# Design review: a minibinder against a thioredoxin-like fold protein

The target was a thioredoxin-like fold domain-containing protein from Pseudomonadota.

Target sequence: MNPTWRRREWLLGVGLAGTLPAALAAEGALPVPSSMAGALAAALARREPLVVMASLAGCPFCRIVREHYLLPAWREGMAVVQIDFRDPRPVRDWEGRVTTQGALVKELGVTVAPTVLFFGRAGREVAERLSGSYISDFYGAYLDQRMAQARAAVRA

Starting binder sequence: QYYKYYYDKKLYKKFYKEFKKLYKEAKKQGLPGDPTPEVWVDPDNKAVYFDVDGLQFVFPYDDD

In silico complex, binder last:
């Protein structure tokens, strides 16, 4: 009797670990999309807008926005994904075409880090993007305003 | 850092108008009227930084 079916315990552990890394990576990282249209469809199925953070590694305000505002909101159910200015990893754009995260940032017309975008049906922006730096004491209120506007748009 | 000023002149001009637009929005939050930003390039991250009293505006750029 091979040891044997107990061998499948590592498979179950690996499978569970494989499905948990995104959730555990949320300790300091937002989910990374493989498809913009796919991420949007998942958000809209929950009657939520898709929030997209365009981030630059090593940018101090990008870290504040991610850690103090977007990660907590994501844990509470906000549909949030991150794309990076410099990341060469592939992502499918709104039309399903393969591009890189960095190229997608340019395609979205984003020039400043961080930028937070709010998408609704058909990949349209449904609230004014949050571009660049703000006095951090007020960022939460701006995010709440944009989310209220974006939620109203997708739930209409 | 030594070649920073030469990149700053071209990159400064490239992003200056957008920095001014973004700073006008931050100014509504109670910042001073028209302060001169400190500007530098981080070549490892390929980004231009505009700093006004610790409020940083970061503009990534392409090499070519």
């Amino acid at each position: 009797m091979n040891p044997t079916w107990r061998r499948r315990e590592w498979l179950l552990g690996v499978g569970l670990a494989g499905t948990l890394p995104a959730a555990l990576a949320a300790e300091g990282a937002l989910p990374v999309p493989s498809s913009m249209a796919g991420a949007l469809a998942a958000a809209l199925a929950r009657r939520e807008p898709l929030v997209v953070m365009a981030s630059l590694a090593g940018c101090p305000f990008c870290r504040i926005v991610r850690e103090h505002y977007l990660l907590p909101a994501w844990r509470e159910g906000m549909a949030v994904v991150q794309i990076d200015f410099r990341d060469p990893r592939p992502v499918r754009d709104w039309e399903g075409r393969v591009t890189t995260q960095g190229a997608l940032v340019k395609e979205l017309g984003v020039t400043v880090a961080p930028t937070v975008l709010f998408f609704g049906r058909a990949g349209r922006e449904v609230a004014e993007r949050l571009s660049g730096s703000y006095i951090s004491d007020f960022y939460g209120a701006y995010l709440d305003q944009r989310m209220a506007q974006a939620r109203a748009a997708v739930r209409a | 850092q030594y070649y920073k000023y030469y990149y700053d002149k071209k990159l400064y001009k490239k992003f200056y108008k957008e920095f001014k637009k973004l700073y006008k929005e931050a100014k509504k939050q109670g910042l001073p009227g028209d302060p001169t930003p400190e500007v530098w390039v981080d070549p490892d991250n390929k980004a231009v930084y505009f700093d006004v009293d610790g409020l940083q505006f970061v503009f990534p750029y392409d090499d070519d």

All structures and outcomes here were computed predictions, not laboratory measurements.

## 1. Q29N, N45D and L55E

After Q29N, N45D and L55E, predicted affinity was far lower, and the starting design remained the incumbent. Binder Q29 and L55 had rested against target Y142 and Y134, respectively, while binder N45 hydrogen-bonded to the backbone of target A57. The variant could not be placed reliably. Replacing leucine with a charged group beside an aromatic ring was a plausible cost, though not tested alone.

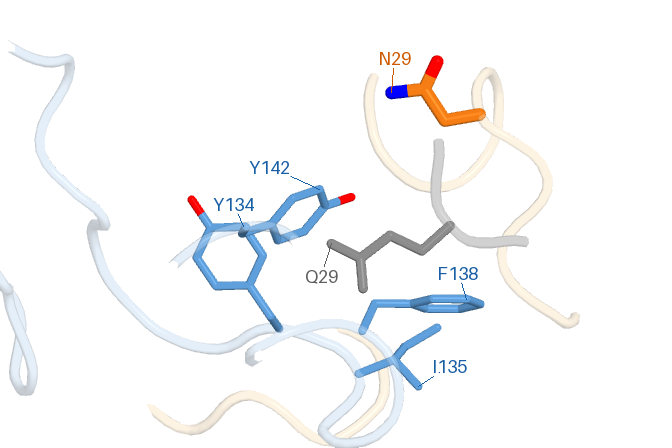
Q29N near target Y134, I135, F138 and Y142, overlaid on the incumbent's pose, with the old side chain gray, the new one orange and target residues blue. Dashes in these pictures mark polar contacts in a single prediction; the text counts only contacts that most of the models share.

## 2. V52F and Q56P

Once V52F and Q56P were in the sequence, expected affinity was lower. Binder V52 had made no consistent target contact, and Q56 had only grazed target S133. No dependable complex emerged. Proline, lacking a backbone NH, may have disrupted the binder's third strand, or phenylalanine may have crowded its fold.

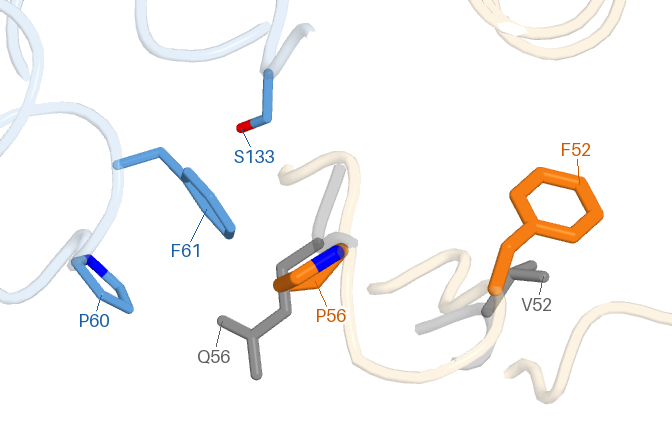
Q56P and V52F with target P60, F61 and S133.

## 3. L22K and L31F

The modeled complex suggested that L22K and L31F left binding essentially unchanged, and neither was kept. In the binder's first helix, K22 preserved leucine's contact with target V112 and added packing and a hydrogen bond to target S131. Binder F31 reached target Y134 from a loop position that had lacked steady contact. The extra contacts brought no evident benefit.

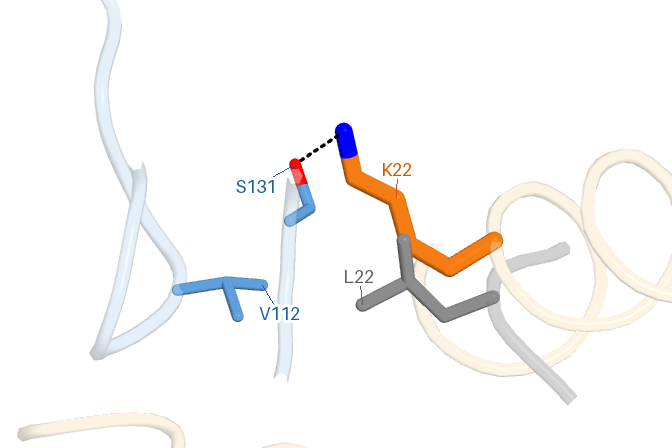
L22K with target V112 and S131.

## 4. L55N and D62W

After L55N and D62W, predicted affinity fell. Binder L55 had packed against target Y134, whereas N55 only brushed it and target F61. Binder W62 lay against target F85 and K106, where aspartate had scarcely reached the lysine, and binder P60 gained target A113. Lost hydrophobic packing at position 55 may have outweighed these additions.

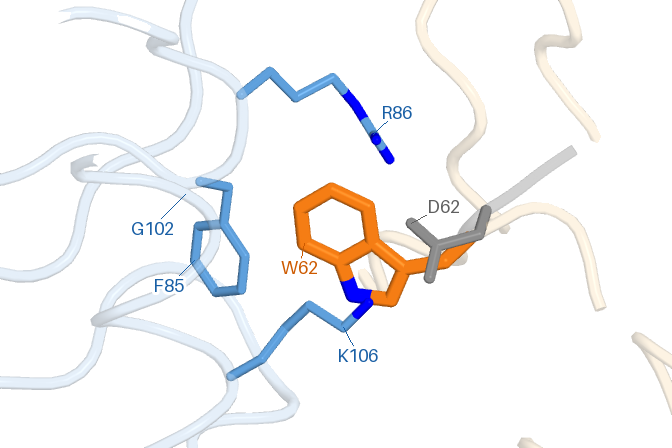
D62W with target F85, R86, G102 and K106.

## 5. Y61R and D62E

With Y61R and D62E in the binder's tail, affinity was expected to be lower. Binder Y61 had formed a backbone hydrogen bond to target R86, and binder D62 had lightly touched target K106. The variant's placement was uncertain, so repulsion between the new arginine and these basic target residues remained conjecture.

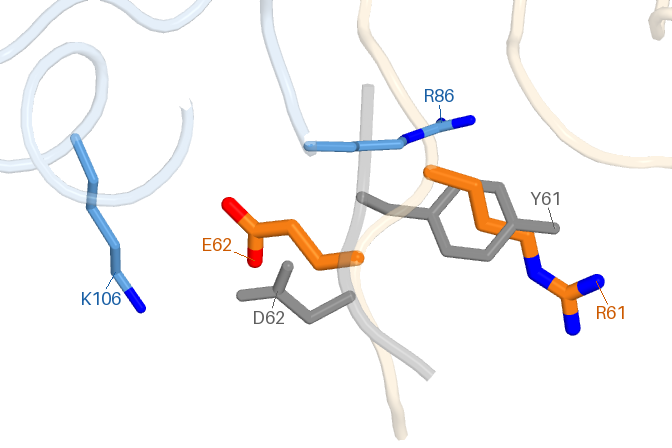
Y61R and D62E with target R86 and K106.

## 6. E25K, Q29D and Q56R

Modeling suggested that E25K, Q29D and Q56R tightened binding, and this variant became the incumbent. Where binder Q56 had only skimmed target S133, R56 made a backbone-to-backbone hydrogen bond with it and packed against target F61 and I135. Binder D29 retained contact with target Y142, and binder K25 came just within reach of target E128. Better strand pairing and charge matching could both have contributed.

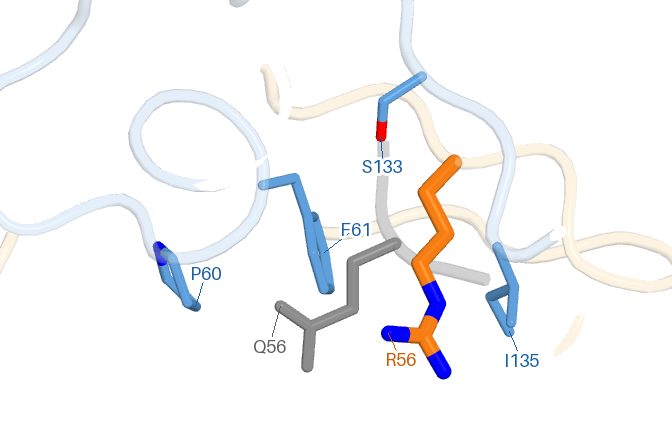
Q56R with target P60, F61, S133 and I135.

## 7. F57E and P60F

After F57E and P60F, computed affinity was far below the new incumbent's. In the binder's third strand, F57 had covered target V112, S131 and G132, while binder P60 sat against target L56 and F85. The variant had no trustworthy bound arrangement. Burying a carboxylate in place of a phenyl ring was probably costly, although the added bulk at position 60 could also have interfered.

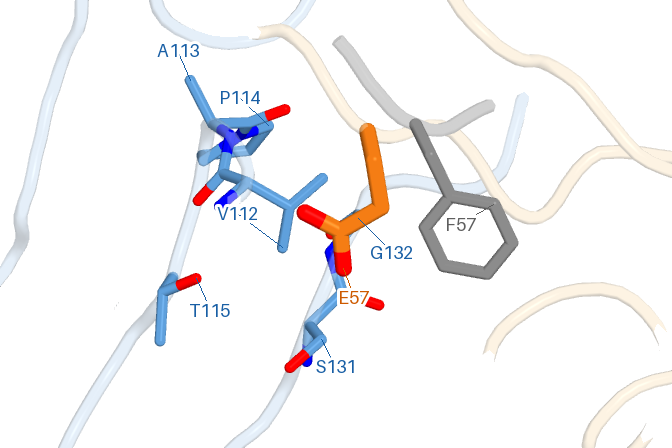
F57E overlaid on the incumbent's pose, with target V112, A113, P114, T115, S131 and G132.

## 8. K25N, F57Y and P60Q

Once K25N, F57Y and P60Q were present, predicted affinity was much lower, with no reliable placement. The mutations altered the same two packing residues and removed the binder's positive charge near target E128. Tyrosine preserved the ring, but its hydroxyl may have fitted poorly; glutamine may equally have been too polar for target L56 and F85.

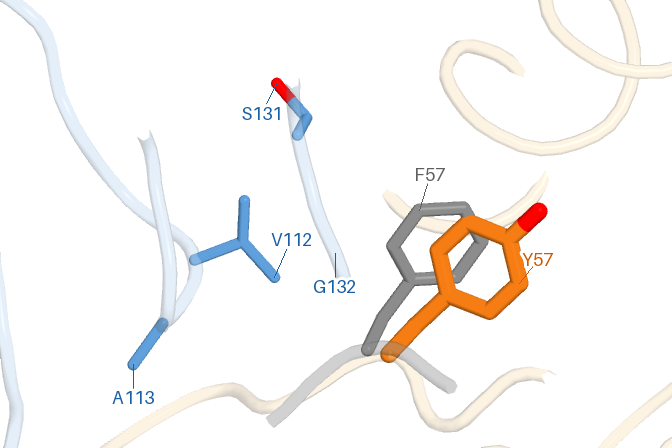
F57Y overlaid on the incumbent's pose, with target V112, A113, S131 and G132.

## 9. T36N and V52A

The modeled complex indicated tighter binding with T36N and V52A, and both were carried forward. Neither binder position, in a loop and the second strand respectively, contacted the target consistently before or after. Elsewhere, binder L31 settled against target Y134, F138 and Y142. The benefit therefore seemed indirect, perhaps a repacking of the binder that brought L31 toward this aromatic cluster.

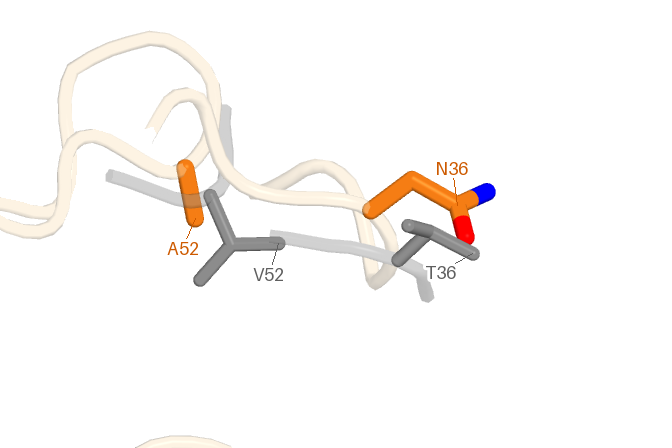
T36N and V52A, with no target residue close enough to draw.

## 10. P32K, D51E and D53N

After P32K, D51E and D53N, predicted affinity was higher, giving a new incumbent. Binder K32 gave up proline's contact with target F138, binder E51 just reached target I135, and position 53 still had no steady partner. Binder D29 gained a salt bridge to target R146, and binder E18 added packing against target T111. However, binder K25 lost a salt bridge to target E128, and binder L31 left target Y134 and F138. This mixed exchange did not clearly explain the gain.

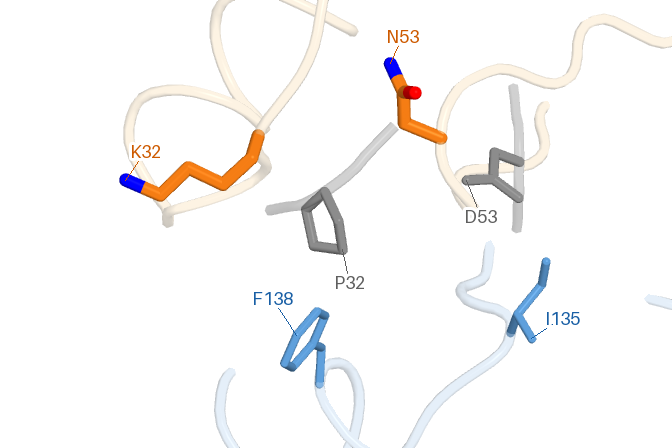
P32K and D53N with target I135 and F138.

## 11. E18Y, A26D and E51D

With E18Y, A26D and E51D in place, expected affinity dropped sharply. Binder Y18 traded glutamate's hydrogen bond and packing with target T111 for contact with target V112, while binder L22 moved from V112 to target S131. Binder D26 hydrogen-bonded to target Y134, which alanine had hardly touched, and binder D51 withdrew from target I135. Binder K25 regained its salt bridge, but D29 lost its bridge to target R146. The larger side chains at 18 and 26 may have seated the helix less favorably.

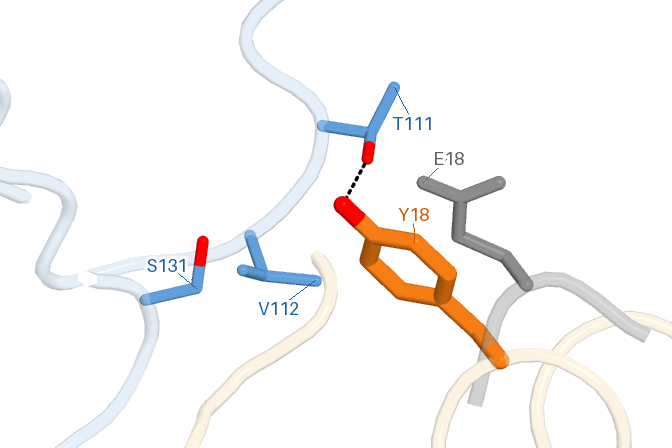
E18Y with target T111, V112 and S131.

## 12. K25D, N45D and R56Q

Modeling suggested that K25D, N45D and R56Q loosened binding. Binder D25 lost lysine's slight contact with target E128, and binder D45 lost the hydrogen bond to target A57, plausibly because aspartate lacks asparagine's side-chain donor. Binder Q56 kept its backbone pairing and added a hydrogen bond to target S133, but no longer packed against target I135. No single loss could be blamed.

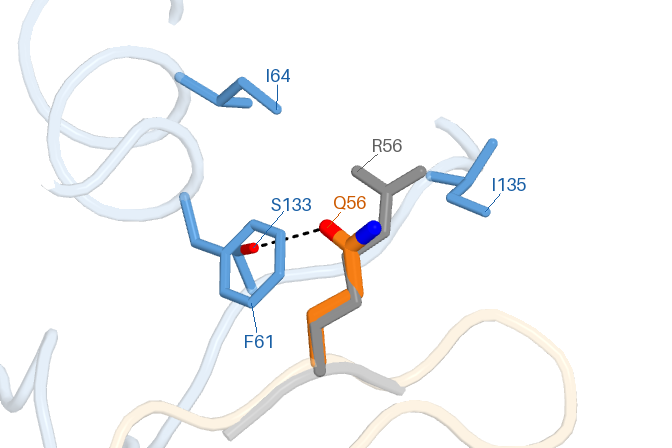
R56Q with target F61, I64, S133 and I135.

## 13. D29T, F57H and D62N

After D29T, F57H and D62N, computed affinity was far lower, and the binder's position was unresolved. Threonine removed the charge that had paired with target R146, while histidine offered target V112, S131 and G132 a smaller, more polar ring. Either seemed a likelier cause than altering binder D62, which had only a marginal contact with target K106.

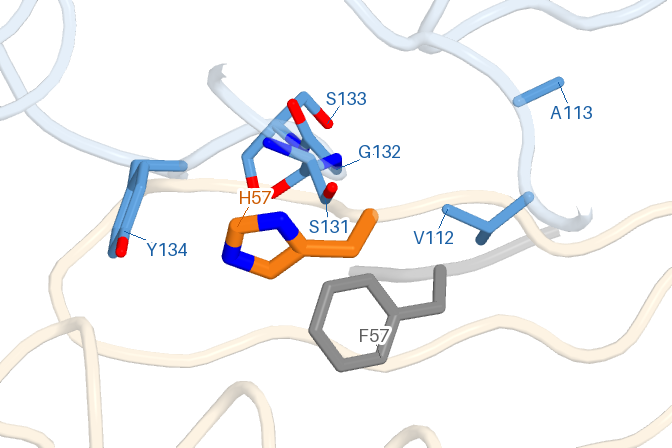
F57H overlaid on the incumbent's pose, with target V112, A113, S131, G132, S133 and Y134.

## 14. Y2I and R56N

Once Y2I and R56N were in the sequence, predicted affinity was about the same, and the incumbent stayed. Binder position 2 had no regular target contact either way. Binder N56 lost arginine's packing against target I135 but kept contact with target F61 and backbone pairing with target S133. Those retained interactions appeared to matter more than arginine's length or charge.

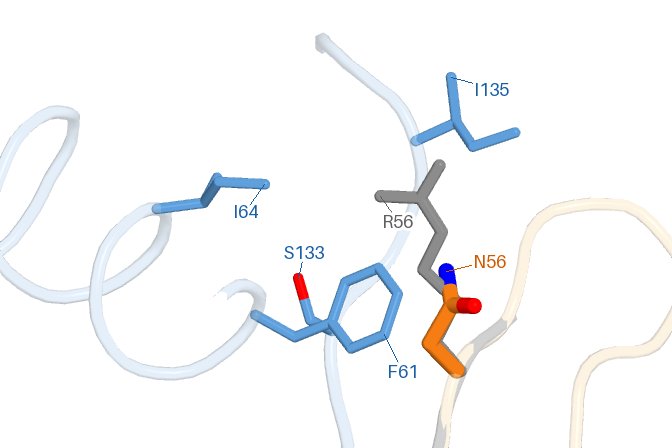
R56N with target F61, I64, S133 and I135.

## 15. K25E, D29K and P60M

The modeled complex pointed to much looser binding with K25E, D29K and P60M. Binder E25 put a negative charge beside target E128. Binder K29 formed a salt bridge with that glutamate but faced target R146, aspartate's former partner, with a like charge. Binder M60 kept proline's contacts and added target R86 and A113, while binder Y49 gained target P60. Repulsion along the helix may have outweighed the extra packing.

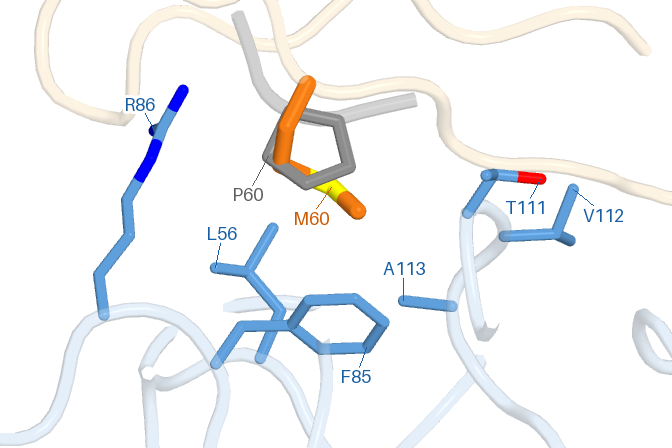
P60M with target L56, F85, R86, T111, V112 and A113.

## 16. G54M, F59Y and P60M

After G54M, F59Y and P60M, predicted affinity was lower. Binder M54 lost glycine's backbone pairing with target I135, and the binder's ring at 59 moved from target V112 to T111. Binder M60 added packing against target R86 and a backbone bond with target T111. The pose shifted, restoring binder L31's contacts with target Y134 and F138 but breaking the links from binder D29 to target R146 and binder N45 to target A57. Glycine may have allowed a turn that methionine could not.

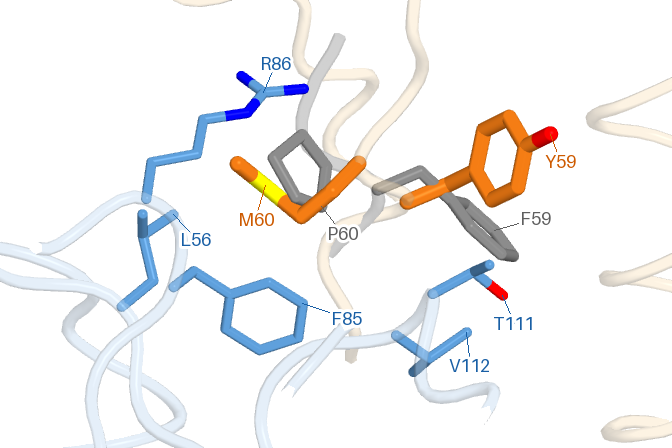
P60M and F59Y with target L56, F85, R86, T111 and V112.

## 17. Y2I, D29K and V58I

With Y2I, D29K and V58I present, affinity was expected to be far lower. Binder I2 remained uninvolved, and I58 preserved valine's packing against target C59, F61 and A113, along with its backbone bond to A113. Binder K29 replaced the salt bridge to target R146 with like-charge proximity and lost the contacts with target Y142. Charge reversal was the likeliest cause, although V58I was never tested separately.

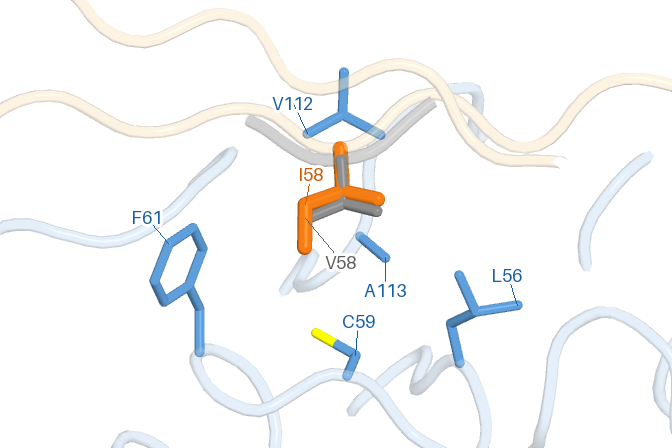
V58I with target L56, C59, F61, V112 and A113.

## 18. K25E, D29Q and R56Q

Modeling suggested that K25E, D29Q and R56Q greatly weakened binding. Binder Q56 retained arginine's contacts, but binder E25 sat near the like charge of target E128. Binder Q29 offered target R146 only a hydrogen bond and no longer engaged target Y142, while binder E18 lost packing against target T111. The helix's charges again seemed the more probable problem.

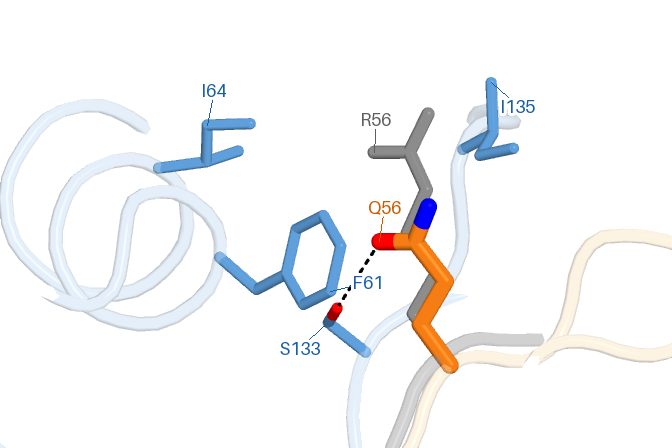
R56Q with target F61, I64, S133 and I135.

## The best design and what the target wants

The best design was variant 10, which combined E25K, Q29D, P32K, T36N, D51E, V52A, D53N and Q56R. It was predicted to bind far better than the starting design, with a confidently modeled interface.

Final binder sequence: QYYKYYYDKKLYKKFYKEFKKLYKKAKKDGLKGDPNPEVWVDPDNKAVYFEANGLRFVFPYDDD

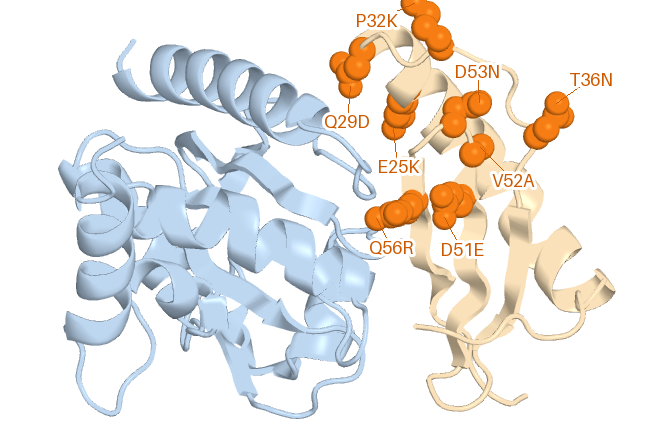
The final complex, with the target pale blue, the binder pale orange and side chains that differ from the start as orange spheres.

The predictions favored backbone pairing from binder G54, R56 and V58 to target I135, S133 and A113, respectively. Nonpolar binder side chains flanked those bonds: L55 against target Y134, F57 and F59 against target V112, V58 against target C59 and F61, and P60 against target L56 and F85. Position 56 tolerated asparagine. Every variant with a more polar residue at 55 or 57, or without proline at 60, fared worse, though always alongside other mutations.

On the binder's first helix, the predictions favored an acid at 29 facing target R146, lysine over an acid at 25 near target E128, and glutamate at 18 hydrogen-bonding to target T111. Binder N45 supplied a hydrogen bond to target A57, while backbone bonds from binder N45, K46 and Y61 held target R86. The predictions argued against like-charge pairs on the helix, proline at 56, and adding contacts at the expense of these anchors. Positions outside the interface also merited attention, since T36N and V52A together improved predicted binding without steady target contacts of their own.